The target is a MarR family transcriptional regulator from Thermodesulfobacteriota.

Target sequence: MNERMNKLGAIILRVFNMAVQNEKKPRNFGISELLYPSEIHMVMLVGDNPGAHLSELARRAGITRGAVSQVVNKLEKKNLICKDYGPKNNLRMVPVLTEKGKAAYLAHEKYHEEINIDIYAYVREMSEDDFGVVYAFLRKIEKMGEKLK

Starting binder: SDDDDDDVELFAFLTYVMLGYVAHNRRSGRKPDDDEADVLKKVFELFLKDDNKKFKKTLRKYAIKFLELKEEKGFEEAMKQFIKDLKKLLKEVD

This is the structural model for those sequences.
Amino acid sequence: MNERMNKLGAIILRVFNMAVQNEKKPRNFGISELLYPSEIHMVMLVGDNPGAHLSELARRAGITRGAVSQVVNKLEKKNLICKDYGPKNNLRMVPVLTEKGKAAYLAHEKYHEEINIDIYAYVREMSEDDFGVVYAFLRKIEKMGEKLK
Amino acid sequence: SDDDDDDVELFAFLTYVMLGYVAHNRRSGRKPDDDEADVLKKVFELFLKDDNKKFKKTLRKYAIKFLELKEEKGFEEAMKQFIKDLKKLLKEVD
Repeated sequence: MNERMNKLGAIILRVFNMAVQNEKKPRNFGISELLYPSEIHMVMLVGDNPGAHLSELARRAGITRGAVSQVVNKLEKKNLICKDYGPKNNLRMVPVLTEKGKAAYLAHEKYHEEINIDIYAYVREMSEDDFGVVYAFLRKIEKMGEKLK
Repeated sequence: SDDDDDDVELFAFLTYVMLGYVAHNRRSGRKPDDDEADVLKKVFELFLKDDNKKFKKTLRKYAIKFLELKEEKGFEEAMKQFIKDLKKLLKEVD
């Protein structure tokens, strides 16, 4: 393994370990309940897709309807989502953010803006050539990771 | 060289799988499992440190199996089998 690959690998391992640990830690989003990243992610998905039923949310998230339903049920217990069953001729349930859910949604957006400001500025101020190099590298990782022979 | 290209491909695959593991668990409402995460991390650490050609050859075989199973049965089933295969690989290293 060459020196540059070892340097990249070490950073990737540290990022992976950090990501795993973060997924196991609930956070405060300005409400009384602590939320795991998977829970706030569903809050954002519901908030970004008003009127979407479970099957549509599942399709957009790339997971099963059952997995969406499980997280929605957890959020309902935390009073972040309520279930809207719609008109009598449409029995498909639509998850809707409660006022508490909307507060979590907005707090998460603010958190993202504050935490990501340095990375956003770095990417925005990249030259087109530098951005092209970074983008091409990440695309190569994606393509090579999907088609080993 | 050919050896460098093989290492880049495995590097890319392992990165892809680790990111996918975290992302898929998050989308599925699941927390990462410590045992599974440790297996992925140890395999990548050995891949970076060790020039063991037998290890890399076996790892490549399991990576191809993962991609085939992911296409046939989806990410979750492919990941379960990959973790089992990696545990076997880790035993063979010592």

All structures and binding effects described here are computed, not measured.

## Mutant 1

The binder receives leucine in place of Thr15, phenylalanine in place of Ser28 and tryptophan in place of Asp51. Thr15 rests on target Ile12 and Ile141, while the other two only graze the target. In the predictions, this variant looks like a worse binder than the starting design. Phe28 reaches target residues Ala61 to Ile63, but neighbouring Arg27 loses its hydrogen bond to the target's Ala61 backbone, suggesting crowding.

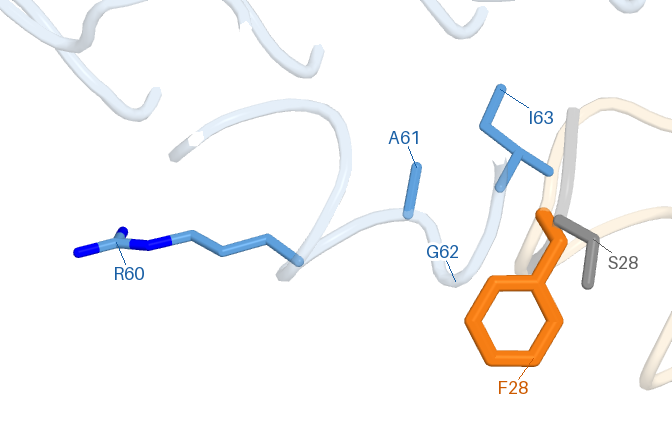
Phenylalanine (orange) in place of Ser28 (gray, superposed) near target Ala61, Gly62 and Ile63 (blue). Each close-up shows one of several predicted models, with close polar atoms joined by dashes; the text counts only contacts that most of the models share.

## Mutant 2

Alanine comes in place of Phe11, arginine in place of Glu45 and phenylalanine in place of Arg60. The originals touch the target's first helix, Leu13 and C-terminus, respectively. The binder is predicted to hold the target about as firmly, so the starting design stays. Ala11 retains only target Met5, and Phe60 cannot hydrogen-bond to the target's Lys149 backbone. The contacts do not explain why these losses are tolerated.

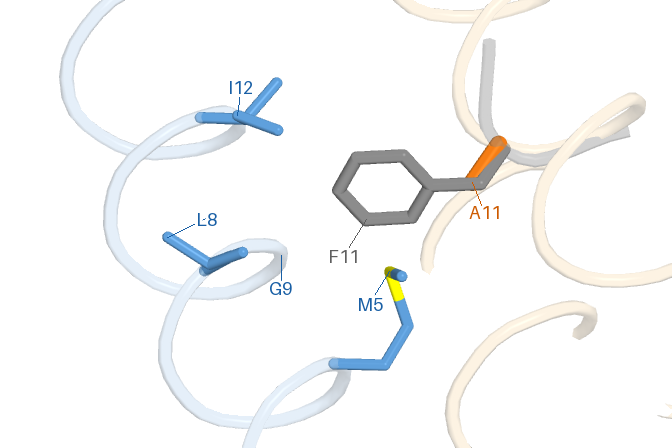
Alanine in place of Phe11 near target Met5, Leu8, Gly9 and Ile12.

## Mutant 3

This mutant has aspartate in place of Glu9, which touches target Leu148, and serine in place of Asn25, which has no steady partner. Introducing both is expected to raise binding, and the mutant becomes the current lead. Asp9 adds contact with target Met144, and Ser25 brushes target Glu23 and Ser38. The shorter side chains may allow a closer fit.

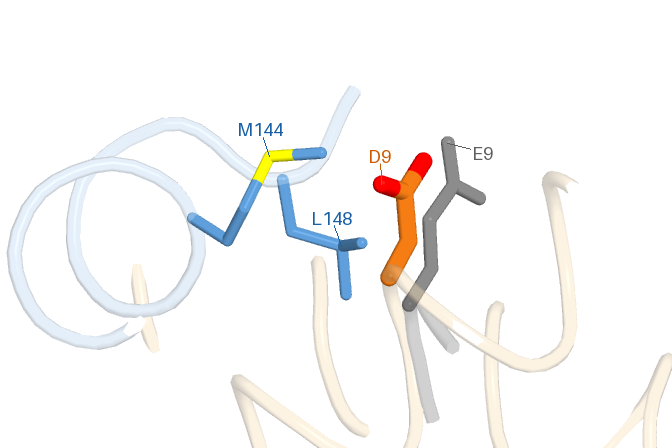
Aspartate in place of Glu9 beside target Met144 and Leu148.

## Mutant 4

Leucine stands in place of Ala12, isoleucine in place of Lys41 and glutamate in place of Asp50, a loop residue without steady contacts. Ala12 touches target Met144, while Lys41 lies on target Leu13 and Phe16 and hydrogen-bonds to Asn17. As modelled, the variant looks like a better binder, and all three mutations are carried forward. Leu12 spans target Phe137, Lys140, Ile141 and Met144, and Ile41 keeps both nonpolar partners. Better coverage of hydrophobic surface is the likely reason.

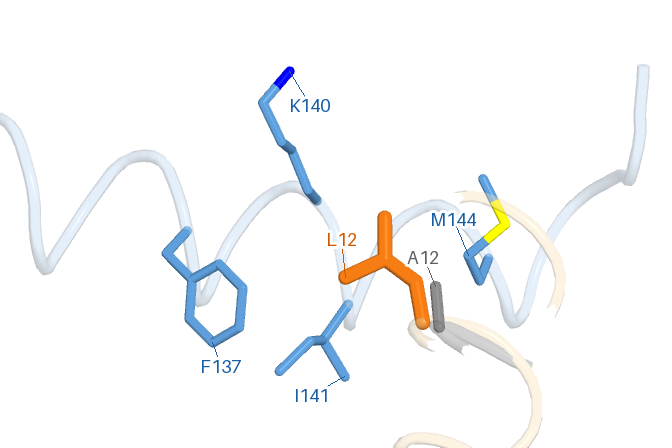
Leucine in place of Ala12 among target Phe137, Lys140, Ile141 and Met144.

## Mutant 5

The mutations are glutamate in place of Asp9, glutamine in place of Met18 and tryptophan in place of Ser28. Asp9 touches target Met144, Met18 covers target Leu13 and Phe16, and Ser28 skims target Ile63, Ala67 and Val71. The binder is computed to hold the target far less firmly. Gln18 loses target Leu13, and Trp28 settles on target Ala61 to Ile63 as nearby contacts lapse. Polarity at 18 or bulk at 28 could be responsible.

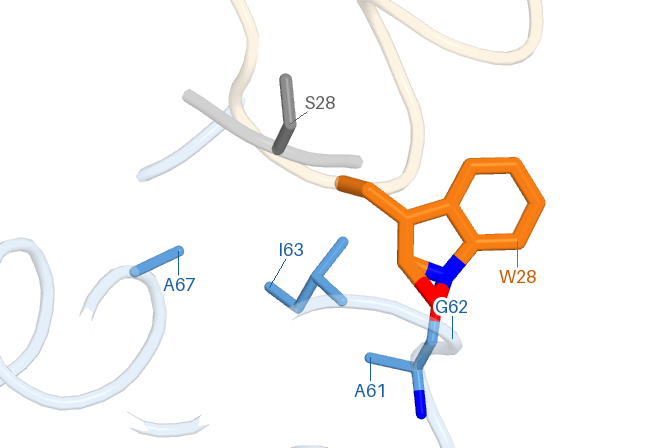
Tryptophan in place of Ser28 near target Ala61, Gly62, Ile63 and Ala67.

## Mutant 6

Methionine in place of the lightly engaged Ser28 accompanies lysine in place of Leu48, which sits on target Met1 and Gly9. Introducing them is predicted to lower binding sharply. Lys48 keeps both partners and Met28 meets target Ala67, but binder Arg26 loses target Pro37. Enlarging position 28 may again disturb its neighbours.

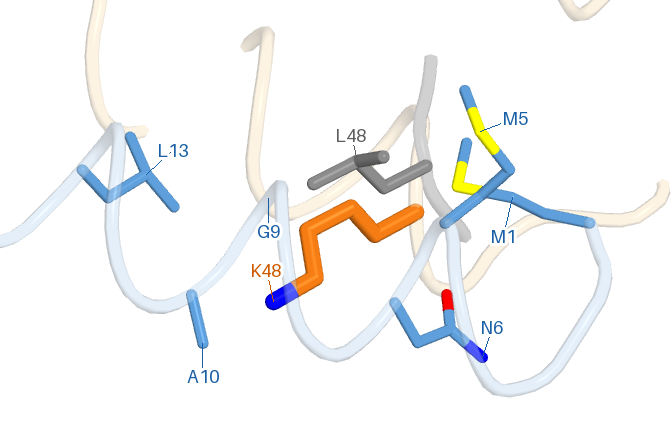
Lysine in place of Leu48 near target Met1 and Gly9.

## Mutant 7

Here proline is in place of Ser25, tyrosine in place of Leu40 and methionine in place of Phe44. Ser25 is peripheral, Leu40 touches target Phe16, and Phe44 covers target Gly9, Ile12 and Leu13. The modelled variant looks like a far worse binder than the current lead. Tyr40 keeps its partner, but Met44 reaches only target Leu13. Losing the broad ring probably matters, and proline may distort the first helix.

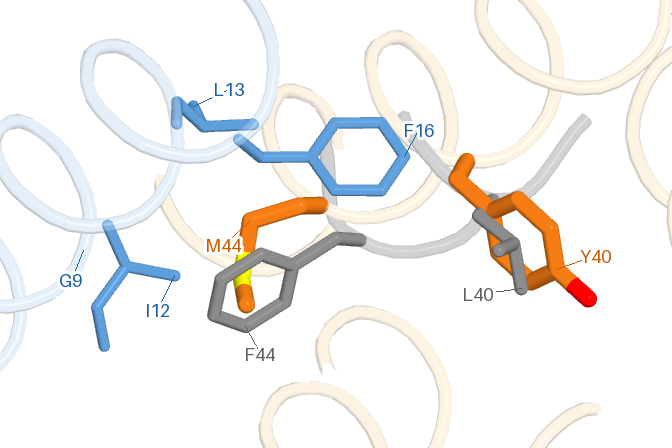
Methionine in place of Phe44 and tyrosine in place of Leu40 near target Ile12, Leu13 and Phe16.

## Mutant 8

The binder takes tyrosine in place of Ser28, at the interface edge, and glutamine in place of Asp34, which forms a salt bridge with target Lys24. It is expected to hold the target much less firmly. Tyr28 finds no steady partner, and Gln34 hydrogen-bonds to target Gln21 and Lys24. Neutral bonds may be a poor substitute for the charge pair, though position 28 is also suspect.

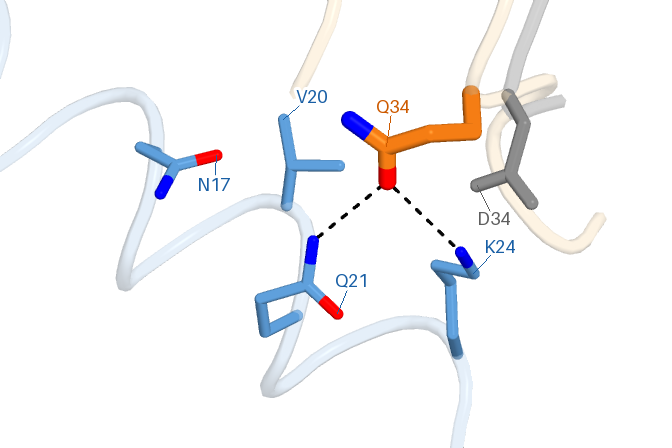
Glutamine in place of Asp34 beside target Gln21 and Lys24.

## Mutant 9

Isoleucine goes in place of Leu12, which lies along the target's last helix, and leucine in place of Ala63, which grazes target Leu148. Introducing these is predicted to lower binding. Ile12 misses target Phe137, and Leu63 makes no lasting contact. Branching close to the backbone may suit position 12 less well.

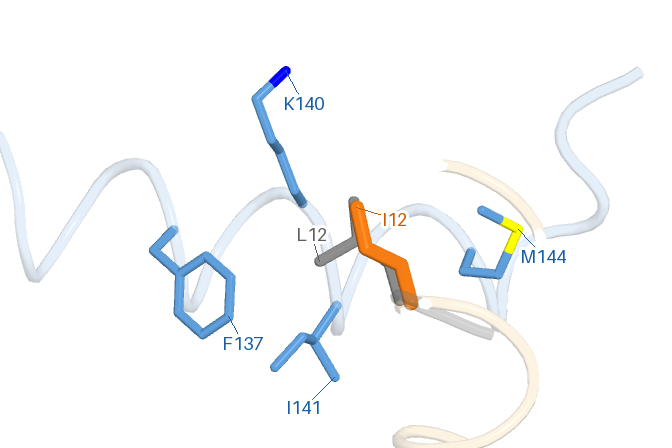
Isoleucine in place of Leu12 near target Phe137, Lys140, Ile141 and Met144.

## Mutant 10

Glutamate in place of Arg27 is paired with proline in place of Lys70. The originals hydrogen-bond to the target backbone at Ala61 and Gly145, respectively. By computation, the variant looks like a far worse binder. Both bonds vanish, plausibly because neither replacement can donate one, and proline may also disrupt the third helix.

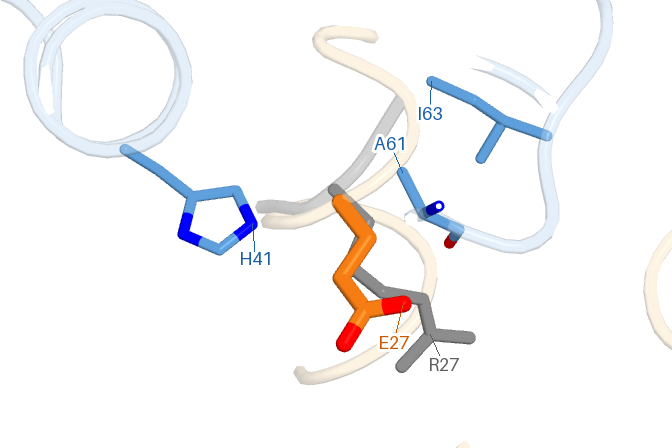
Glutamate in place of Arg27 near target His41, Ala61 and Ile63.

## Mutant 11

Lysine in place of Leu48 returns, with glutamate in place of Lys61 and lysine in place of Leu67. Leu48 touches target Met1 and Gly9, Lys61 has no steady partner, and Leu67 lies on target Gly145, Lys147 and Leu148. The binder is predicted to hold the target about as firmly, leaving the lead unchanged. Lys48 preserves its contacts, and Lys67 trades packing for a hydrogen bond to the target's Met144 backbone. This points to Met28 as the likelier cause in mutant 6.

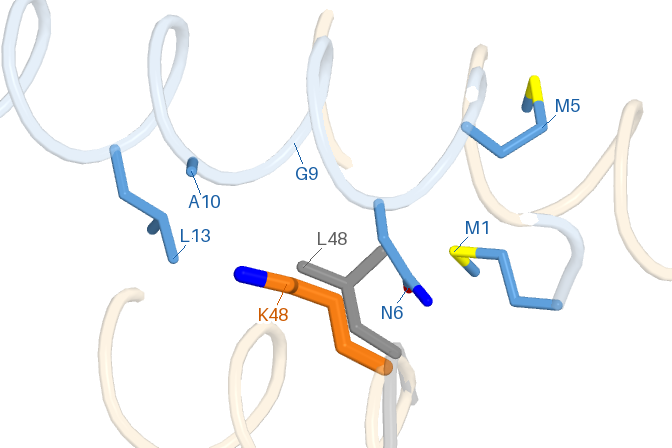
Lysine in place of Leu48 beside target Met1, Met5 and Gly9.

## Mutant 12

Asparagine comes in place of Arg26, and isoleucine in place of Glu45, which grazes target Leu13. Arg26 forms a salt bridge with target Glu23 and leans on Pro37 and His41. Introducing the pair is expected to lower binding. Ile45 adds no contact, and Asn26 reaches only target Glu23, now through a hydrogen bond. Lost length and charge probably contribute.

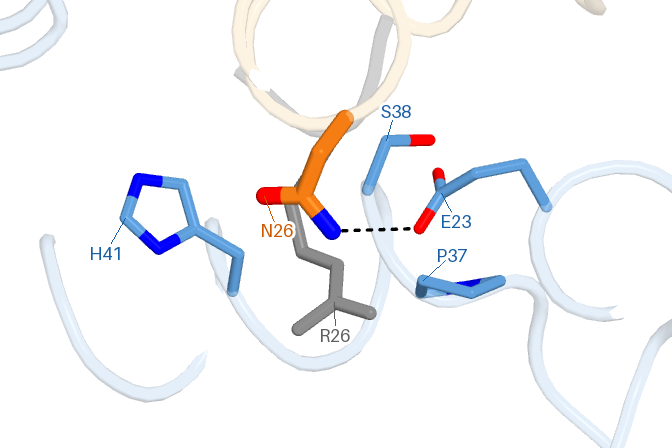
Asparagine in place of Arg26 near target Glu23, Pro37 and His41.

## Mutant 13

This mutant carries isoleucine in place of Val17, which has no steady target contact, and leucine in place of Lys31, which touches and hydrogen-bonds to target Tyr36. In the models it looks like a better binder, and it becomes the current lead. Leu31 stays on target Tyr36 without the bond, while Ile17 remains unengaged. The contacts leave the gain unexplained, although leucine may suit the aromatic ring and avoid repulsion from target lysines.

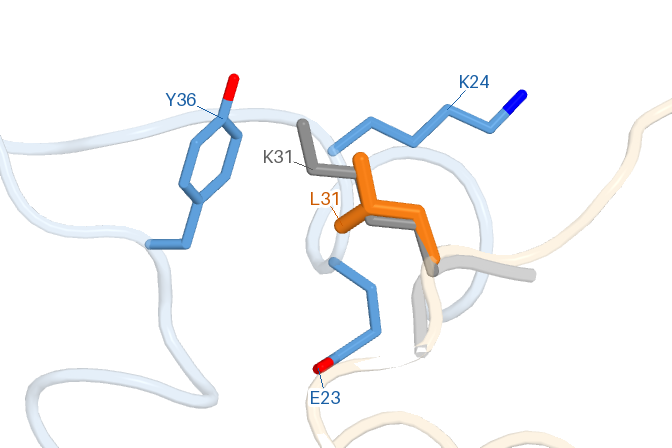
Leucine in place of Lys31 near target Lys24 and Tyr36.

## Mutant 14

Glutamate in place of Arg27, which now only skims the target around Ala61, is combined with valine in place of Leu31, the partner of target Tyr36. The binder is computed to hold the target far less firmly. Glu27 makes only faint contacts, and Val31 exchanges target Tyr36 for Lys24. Valine may be too short, and the acid at 27 is again a suspect.

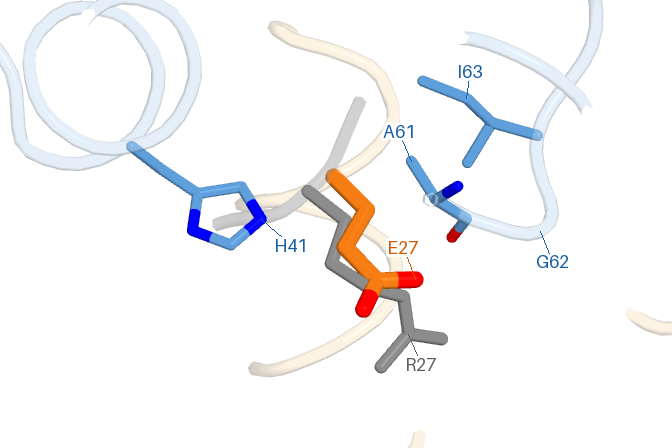
Glutamate in place of Arg27 near target His41, Ala61, Gly62 and Ile63.

## Mutant 15

Phenylalanine stands in place of Leu31, against target Tyr36, and methionine in place of Leu67, against the target's C-terminus. Introducing them is predicted to lower binding. Phe31 adds target Lys24, while Met67 loses target Lys147. Leucine's shape may fit better at either site.

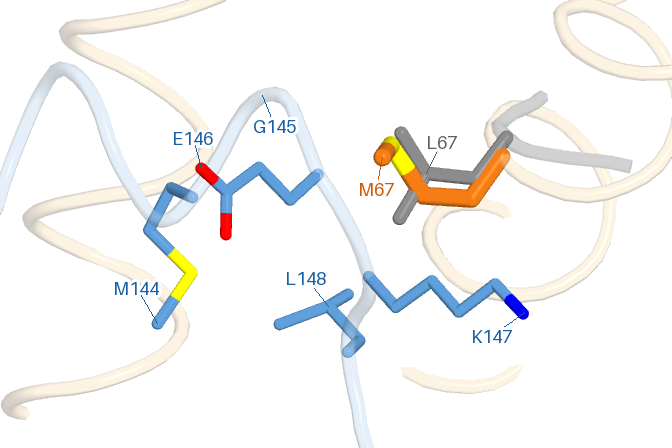
Methionine in place of Leu67 along target Gly145, Lys147 and Leu148.

## Mutant 16

The binder receives lysine in place of Arg26, the salt-bridge partner of target Glu23, and isoleucine in place of the loosely engaged Arg27. The modelled variant looks like a worse binder than the current lead. Ile27 rests on target Ala61 and Ile63, and Lys26 keeps the bridge but loses target Pro37. Charge alone may not replace arginine's reach.

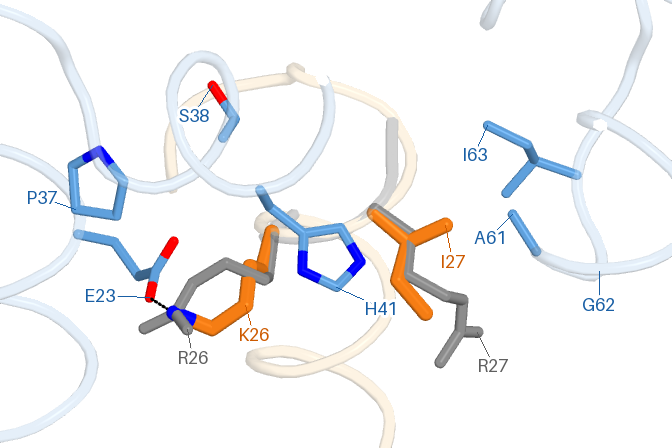
Lysine in place of Arg26 and isoleucine in place of Arg27 near target Glu23, Pro37, Ala61 and Ile63.

## Mutant 17

Histidine goes in place of Gly29, tyrosine in place of Asp34 and tryptophan in place of Phe47. Gly29 only skirts the target, Asp34 pairs with target Lys24, and Phe47 touches target Met1. The binder is expected to hold the target much less firmly. His29 meets target Leu45, Tyr34 forfeits the salt bridge, and Trp47 leaves target Met1. Besides these losses, replacing a flexible glycine may strain the loop.

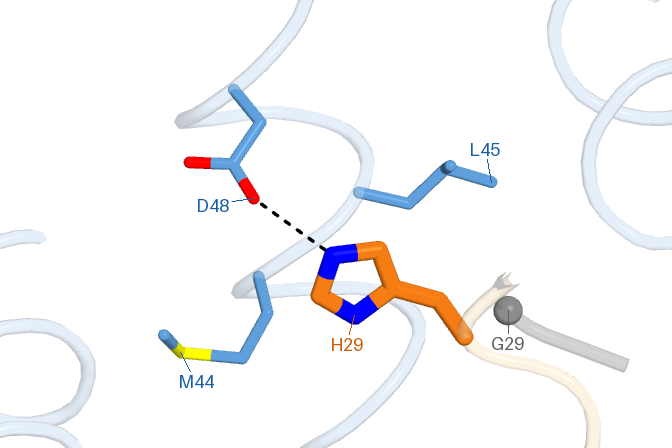
Histidine in place of Gly29 (superposed) near target Met44, Leu45 and Asp48.

## What the predictions favor

The best design is mutant 13, predicted to bind far better than the start. It carries Asp9, Leu12, Ile17, Ser25, Leu31, Ile41 and Glu50.

Final binder: SDDDDDDVDLFLFLTYIMLGYVAHSRRSGRLPDDDEADVLIKVFELFLKEDNKKFKKTLRKYAIKFLELKEEKGFEEAMKQFIKDLKKLLKEVD

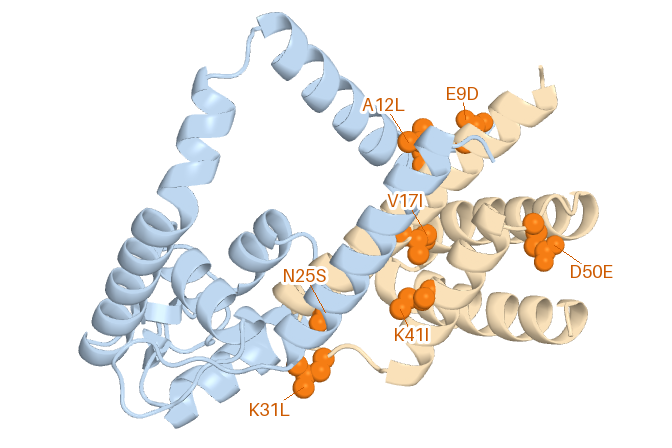
The final complex, with the target pale blue, the binder pale orange and the mutated side chains as orange spheres.

Because mutations were made in groups, preferences at single positions remain inferences. The predictions favor a hydrophobic core, with binder Met18, Leu40, Ile41 and Phe44 covering target Ile12, Leu13 and Phe16. They also favor leucine at 12 against target Phe137 and Met144, and leucine at 31 against target Tyr36. Charged partners complete the interface: binder Arg26 for target Glu23, and binder Asp34 for target Lys24.

Short side chains are favored at binder positions 9 and 25, while 11, 48, 60 and 67 tolerate some change in the combinations tried. The predictions argue against large residues at 28, glutamate at 27, prolines within helices and the removal of either salt bridge.